# A minibinder for a Roseateles cupredoxin domain

The target is a cupredoxin domain-containing protein from unclassified Roseateles, possibly just one domain of it.

Target sequence: MTMMMKRRTVLPLVAGLLAAGLTRAQPAPRVIEITAQRFRFTPRVIPLKAGEHVLLKITALDFPHGFFVPDFDKRVDLVPGRAVEFALTAPGPGKLHFLCDNFCGEGHEGMDGYFEVAKA

Starting binder: QLPEITYKDSVKFLKSLVDIVENNDDEEEIKKEIKKAAKEFFEKYGIPMYYDEDFIEYMKSVAKELINGSEEKIERQHKIFKELAEVQRANQ

Backbone model:
């Protein structure tokens, strides 16, 4: 399969659509950095406001881990040497839990944290 | 250019790790055998890997999880190996 990148892969009208998208664009999400290592996430408690859009950048410091948010049924694999992106929108007020879903040894059962979601 | 880790080889490697953990009670022997198996696997693909204590403990944890593991867990671990290979090759 030839991967062909045309010199002009977009039509002028497509460029217009991108500009229209700007008028509907939301602000760039707040970036939150999280590190994972045996047996903790740092930070473990992350304050959010209901409806807030955030981009998590998650890095494993020692070896591969998982990052799982059960309430969203959403997960990513974490590997050392590469930040993994995880986008989310904060739900209503309360705790939104996350945990490591890859076994990482004795003490794994406590490798979790939560977003503390406040009213908007 | 570089060969990709095949699912068949991942399965063979993972089963060997489970065998090591199930058939040994000596922690130092387990670590030694895991290191040997991991070197054979990753070096077959030319992947630069550091076989330090953290990596060996990680491999041991993987083996323990797979003693009663499902096909889903094996598939996930294969994907992790491929991602690990990509990162290690990029960091040379």
């Amino acid at each position: 399969m030839t991967m062909m990148m045309k010199r002009r892969t977009v039509l002028p009208l497509v460029a217009g659509l991108l500009a229209a998208g700007l008028t509907r664009a939301q602000p760039a999400p707040r970036v939150i950095e999280i590190t994972a290592q045996r047996f903790r996430f740092t930070p473990r408690v992350i304050p959010l406001k209901a409806g807030e859009h955030v981009l998590l950048k998650i890095t494993a410091l020692d070896f591969p881990h998982g990052f799982f948010v059960p309430d969203f049924d959403k997960r990513v694999d974490l590997v050392p040497g590469r930040a993994v992106e995880f986008a989310l929108t904060a739900p209503g007020p309360g705790k939104l839990h996350f945990l490591c879903d890859n076994f990482c040894g004795e003490g794994h059962e406590g490798m979790d944290g939560y977003f503390e979601v406040a009213k908007a | 250019q570089l060969p990709e880790i095949t699912y068949k080889d991942s399965v063979k490697f993972l089963k060997s790790l489970v065998d090591i953990v199930e058939n040994n009670d000596d922690e130092e022997e387990i670590k030694k055998e895991i290191k040997k198996a991991a070197k054979e696997f990753f070096e077959k693909y030319g992947i630069p890997m550091y076989y330090d204590e953290d990596f060996i403990e990680y491999m041991k944890s993987v083996a323990k999880e797979l003693i009663n593991g499902s096909e889903e867990k094996i598939e996930r671990q294969h994907k992790i190996f491929k991602e690990l290979a990509e990162v290690q090759r990029a960091n040379q």

Every structure and effect on binding here is a model's presumably reasonable guess, not a measurement.

## The two binding helices and a loop

The first mutant makes two changes, Y58E and I80H, to the starting binder, which is our template (the best design so far). Y58, on helix 3, rests against the target's F63 and P64, while I80, on helix 4, meets the target's P64 and D77. Provided both changes are present, the binder's hold is predicted to loosen greatly. The model finds no reliable placement for it. Losing nonpolar cover around the target's P64 is a plausible cause, but neither change can be blamed alone.

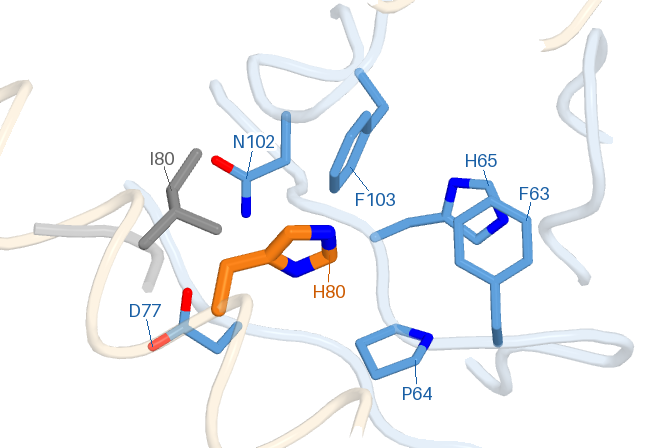
I80H near the target's F63, P64, D77 and N102, with the old side chain gray, the new one orange and target residues blue. Here and below, any dashes link polar atoms that lie close in one sampled model; the text follows the consensus of the predictions, so the two can differ.

R76A shortens a helix 4 arginine that lies against the target's R75, despite their like charges. If this change goes ahead, the template is expected to remain by far the better binder. No trustworthy complex emerges. The long side chain presumably contributes more than the repulsion costs.

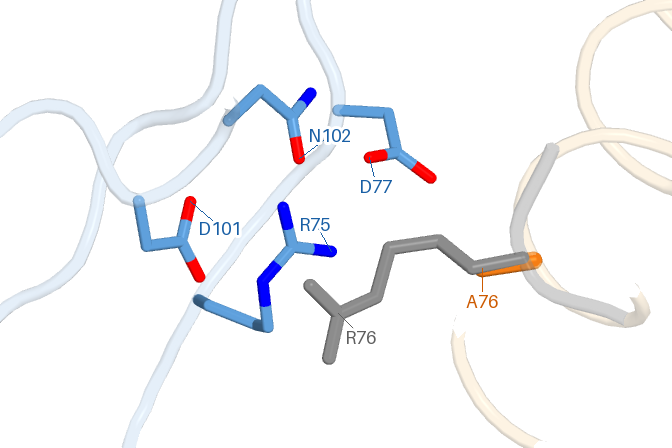
R76A, laid onto the template's pose, near the target's R75, D77, D101 and N102.

M49Q alters a binder loop residue with no lasting target contact. The calculations indicate that it is roughly neutral toward complex formation. Glutamine also makes no lasting contact, which probably explains the indifference, and the template keeps M49.

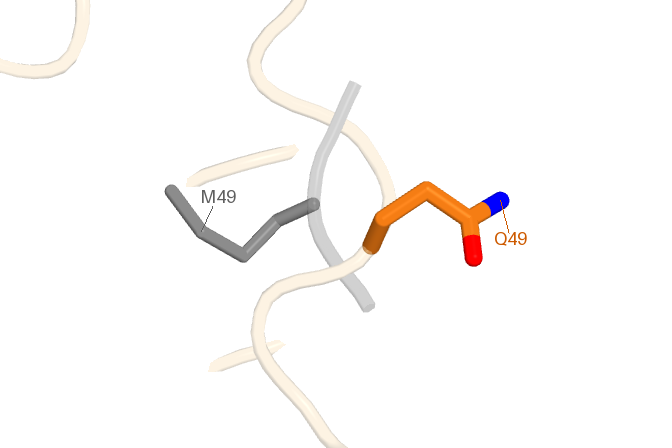
M49Q, with the old binder laid onto the new pose and no target residue close enough to draw.

## Along helix 4

N91Q lengthens a residue near the binder's C-terminus that only grazes the target's G81. The predicted verdict is essentially no change from the template. Glutamine brushes G81 just as lightly, so its extra methylene seems to add nothing, and N91 stays.

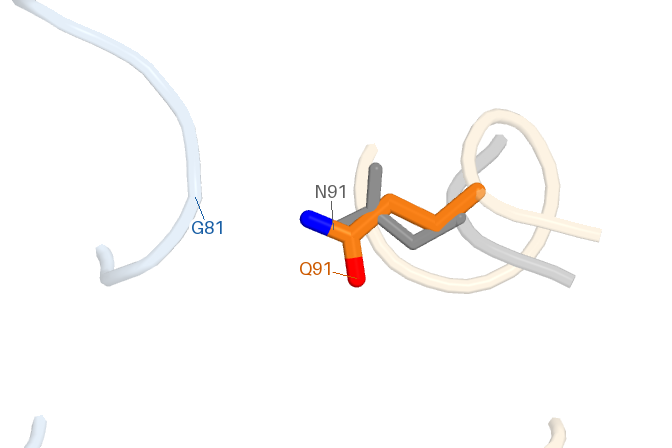
N91Q beside the target's G81.

D52N and E83M come together. The binder's D52 sits in a loop without persistent target contact, while its E83 leans on the target's V79 and forms a salt bridge with the target's R82. In the model, the pair appears beneficial to binding, and it enters the template. N52 still makes no regular contact, and M83 keeps V79 but gives up the salt bridge. A flexible, nonpolar methionine may suit valine's company better than a carboxylate does, although D52N could share the credit.

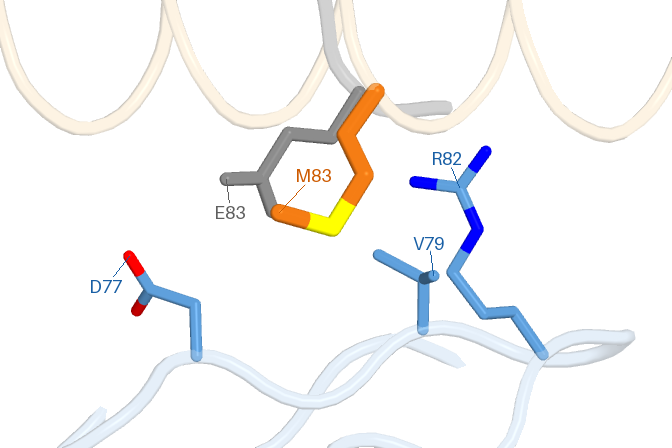
E83M with the target's D77, V79 and R82.

I80L moves the branch point of the side chain that meets the target's P64 and D77. With leucine present, the hold is expected to loosen. L80 touches the same residues. The binder's R76 leaves the target's R75 and pairs with D77, and its N91 hydrogen-bonds to the target's G81 backbone. These gains do not explain the setback, and I80 stays.

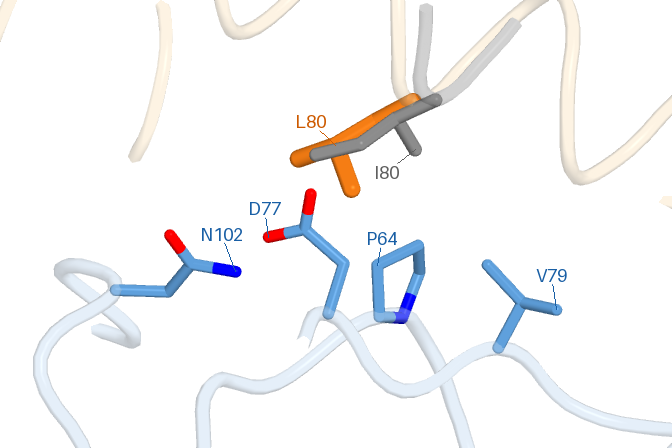
I80L among the target's P64, D77, V79 and N102.

N91R puts a long, charged side chain where asparagine skims the target's G81. Should it go ahead, the template is predicted to be the better binder, so N91 is retained. Arginine is no more engaged with G81. The contacts offer no explanation, though positive charge may be unwelcome near the target's R82.

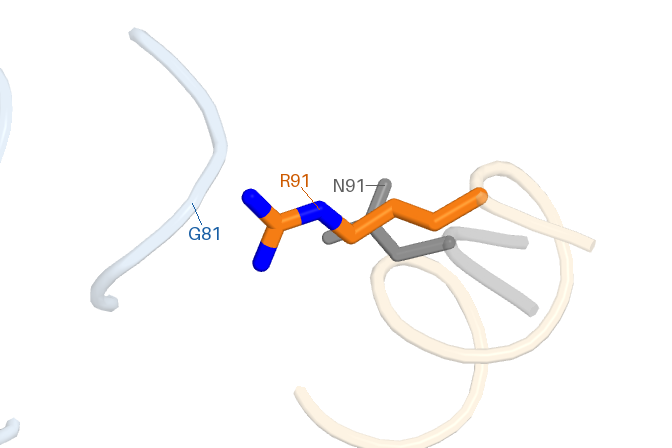
N91R beside the target's G81.

I80N places a small amide at the binder position lying against the target's P64 and D77. The calculations indicate that it strongly favors complex formation, and it joins the template. N80 keeps the contact with P64 and hydrogen-bonds to the target's N102. Helix 3 gains as well: F55 meets the target's F63, Y58 reaches its C104, and S61 hydrogen-bonds to its E106. The binder's R76 comes away from the target's R75. The likely lesson is that this site has a polar partner to offer, which neither isoleucine nor leucine can satisfy.

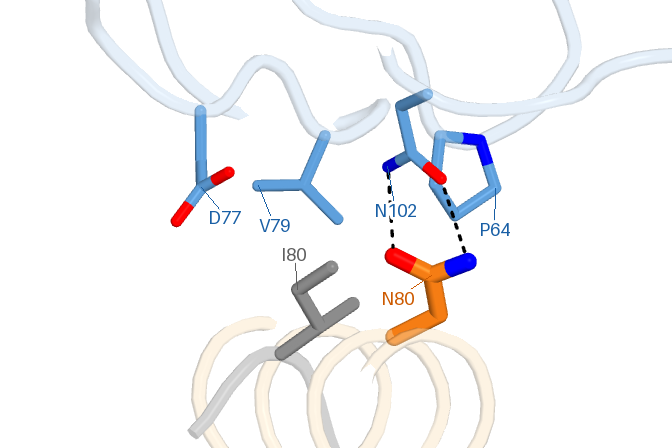
I80N among the target's P64, D77, V79 and N102.

M83F puts a ring in place of the binder methionine that now lies across the target's D77 and V79. The computed result is a large regression, and the template is unchanged. The model cannot settle on a bound arrangement. A rigid ring probably fails to fit where methionine can bend.

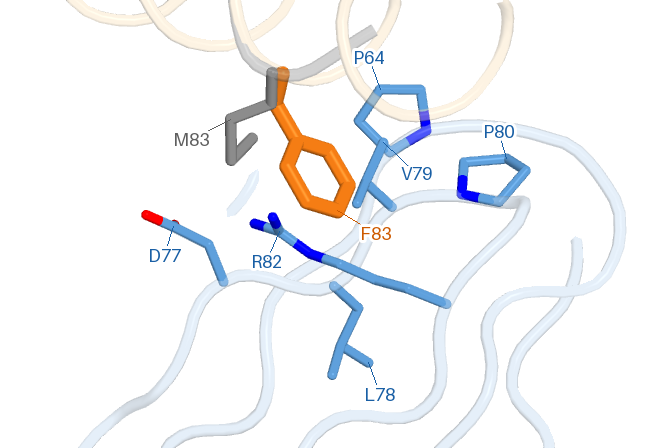
M83F, laid onto the template's pose, near the target's P64, D77, V79 and R82.

L84E introduces a charge where the binder's leucine nestles against the target's P64 and V79. It appears highly detrimental to predicted binding and is dropped. No dependable pose is found. Burying a carboxylate against proline and valine would strip away its water without providing a partner, which is the probable cost.

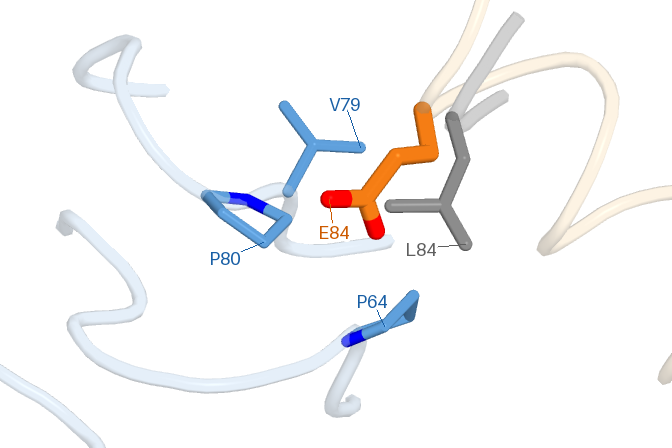
L84E facing the target's P64, V79 and P80.

## Helix 3 and its helix 4 neighbors

E65D and V87L change both helices. The binder's E65 rests on the target's F103, and its V87 sits against the target's V79, G81 and R82. Provided both changes are made, the modelled hold loosens sharply, so neither is kept. D65 still reaches F103, while L87 trades G81 for the target's P80. The binder's Y58, S61 and L84 lose their respective contacts with the target's P64, E106 and V79. Such scattered losses suggest a shifted binder, but either change could be responsible.

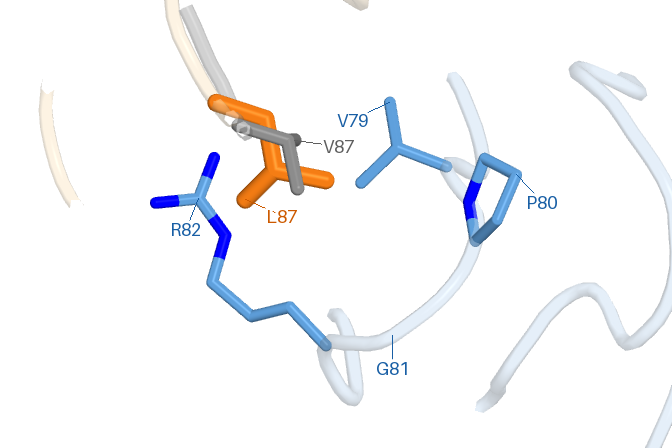
V87L against the target's V79, P80, G81 and R82.

S61A removes the hydroxyl from a binder serine that touches the target's F103 and hydrogen-bonds to its E106. If it goes ahead, the template is expected to bind far better than the mutant. Alanine keeps F103 but cannot make the hydrogen bond. The binder's F55, Y58 and R76 lose the target's F63, C104 and D77, respectively. New links form, including a salt bridge from the binder's E57 to the target's R38, but the binder's D54 also nears the target's like-charged D62. The hydroxyl seems to help hold the binder in register.

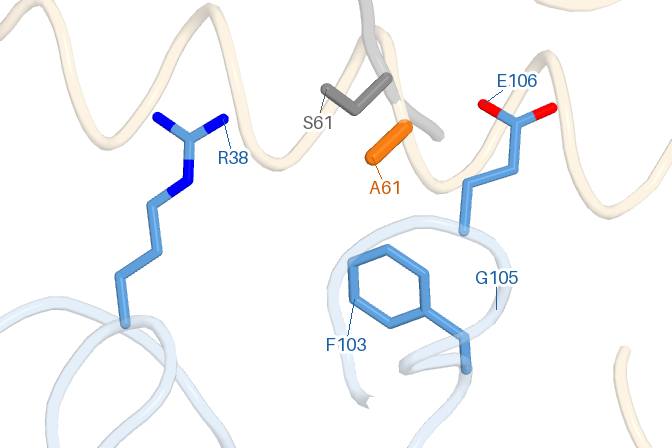
S61A near the target's R38, F103, G105 and E106.

K64R and M83Y are tested together. The binder's K64 only brushes the target's E106, whereas its M83 covers the target's D77 and V79. The calculations indicate that the pair strongly disfavors complex formation, and neither is adopted. R64 has no stable contact, and Y83 touches the same residues as methionine. The earlier phenylalanine result casts suspicion on the ring, though K64R cannot be cleared.

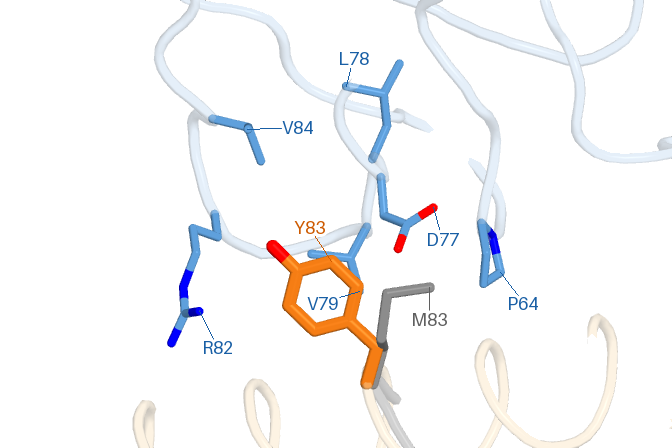
M83Y near the target's P64, D77, V79 and R82.

E65K reverses the charge of the binder residue resting on the target's F103. The prediction is a regression from the template, which keeps E65. Lysine still meets F103, but the binder's S61 loses its hydrogen bond to the target's E106. That bond also vanished in the mutant carrying E65D, so glutamate may help position the neighboring turn of helix.

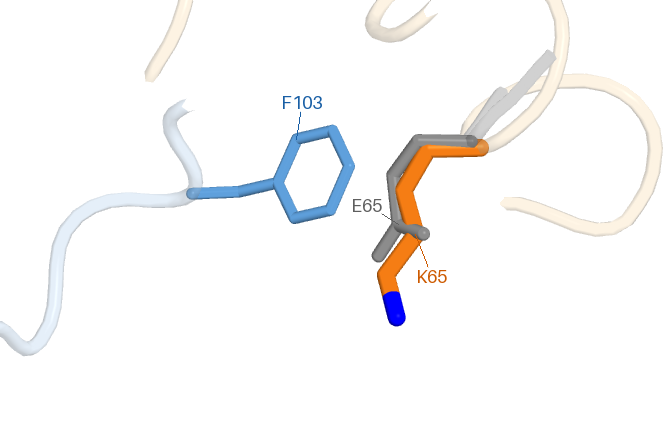
E65K beside the target's F103.

S61L puts a bulky nonpolar group in place of the binder serine that engages the target's F103 and E106. It appears very detrimental to modelled binding and is set aside. Leucine contacts the target's C104 and G105 instead. As with alanine, the binder's F55, Y58 and R76 lose the target's F63, C104 and D77, while its E57 pairs with the target's R38. Similar losses with a smaller and a larger residue point to the missing hydroxyl as the likely common cause.

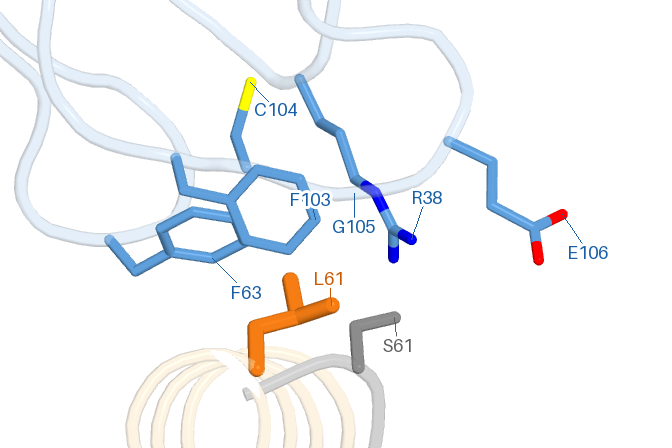
S61L near the target's F63, F103, C104, G105 and E106.

E65D returns, paired with L84I. The binder's E65 contacts the target's F103, and its L84 the target's P64 and V79. With both changes present, the hold is predicted to loosen greatly, and the template stands. D65 retains F103, but I84 reaches only P64, and the binder's F55 and Y58 slip off the target's F63 and P64. Isoleucine's shape may fit poorly, or the shorter acid may be at fault, since E65D is never tested alone.

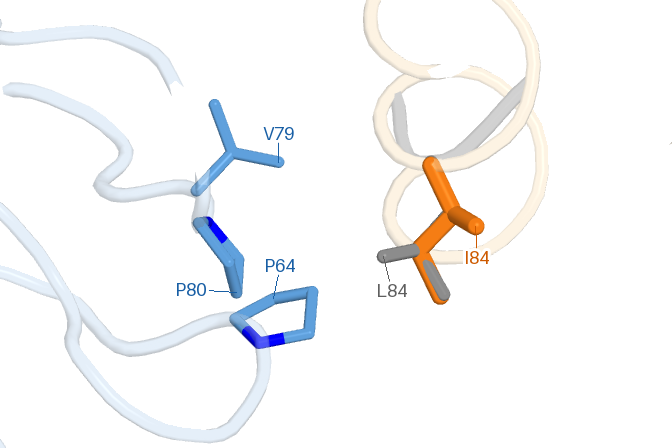
L84I facing the target's P64, V79 and P80.

V62I adds a methylene to a helix 3 residue on the fringe of the target's F103. If it goes ahead, the template is predicted to be outperformed, so this mutant takes its place. I62 still only grazes F103, while the binder's Y58 exchanges the target's P64 for R38. Direct contact does not explain the gain, which may come from a subtle reseating of helix 3.

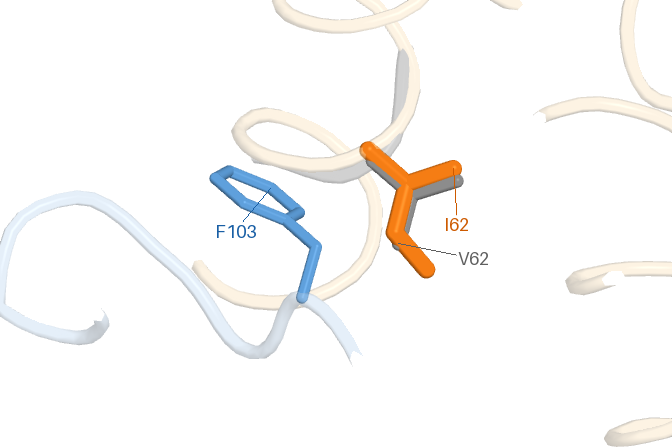
V62I beside the target's F103.

## Around the target's D77 and N102

R76H replaces a binder arginine that now forms a salt bridge with the target's D77 and lies along its N102, still close to its R75. The calculations indicate that histidine disfavors complex formation, so R76 remains. H76 makes no sustained contact, and the binder's K79 ends up near the target's like-charged R75. Like alanine, histidine probably lacks the reach and dependable positive charge this position calls for.

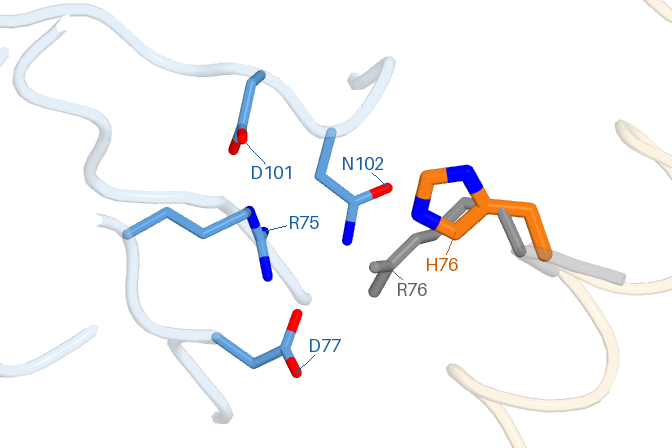
R76H near the target's R75, D77, D101 and N102.

E57D comes with the reversion N80I. The binder's E57 makes only glancing contact with the target's R38, and its N80 touches the target's P64 and hydrogen-bonds to N102. The predicted verdict is a large regression, and neither change is kept. D57 gains a salt bridge with R38, while I80 returns to the target's P64 and D77 without the hydrogen bond. The binder's D54 and Y58 lose R38, and its F55 loses the target's F63. Older contacts reappear, such as the binder's R76 against the target's R75. Given the earlier effect of I80N alone, the reversion is the likelier cause, though E57D may contribute.

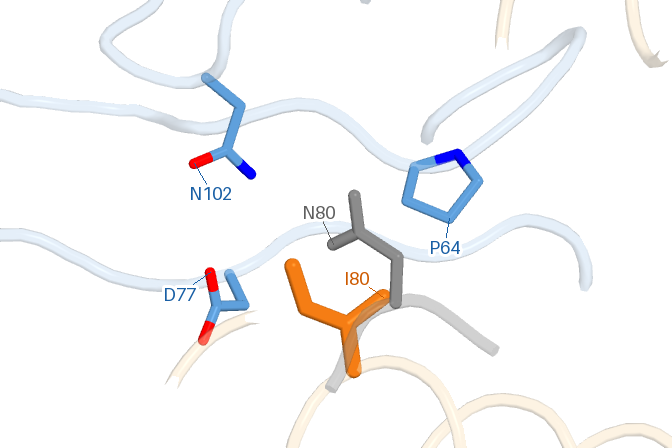
N80I among the target's P64, D77 and N102.

## What this target wants from a binder

The best design carries D52N, V62I, I80N and E83M. It is predicted to bind far better than the starting binder, with a confidently modelled interface.

Final binder: QLPEITYKDSVKFLKSLVDIVENNDDEEEIKKEIKKAAKEFFEKYGIPMYYNEDFIEYMKSIAKELINGSEEKIERQHKNFKMLAEVQRANQ

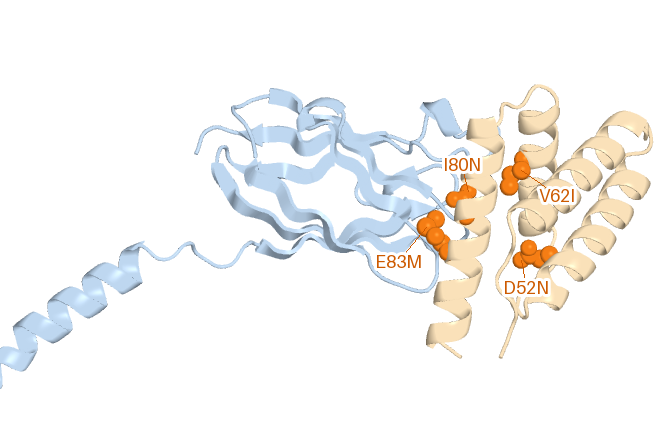
The whole final complex, with the target pale blue, the binder pale orange and side chains that differ from the start as orange spheres.

On the binder's helix 4, the predictions favor a small amide at position 80, able to touch the target's P64 while hydrogen-bonding to its N102. They favor arginine at 76, which, along with K79, pairs with the target's D77. Flexible methionine at 83, leucine at 84 and valine at 87 cover the target's V79, although the case for valine rests on a double mutant.

On helix 3, the aromatic F55 and Y58 cover the target's F63, with Y58 also reaching its R38 and C104. The predictions favor serine at 61, isoleucine at 62 and glutamate at 65 around the target's F103. Serine beats both nonpolar alternatives, although its hydrogen bond to the target's E106 is not evident in the final model.

The predictions argue against aliphatic residues at binder positions 61 and 80, rings at 83, a carboxylate at 84, shorter residues at 76, and positive charge at 65 or 91. Glutamine at 49 or 91 makes little difference. Overall, the model favors close-fitting nonpolar surfaces with well-placed polar groups, and an added salt bridge is no guarantee of better predicted binding.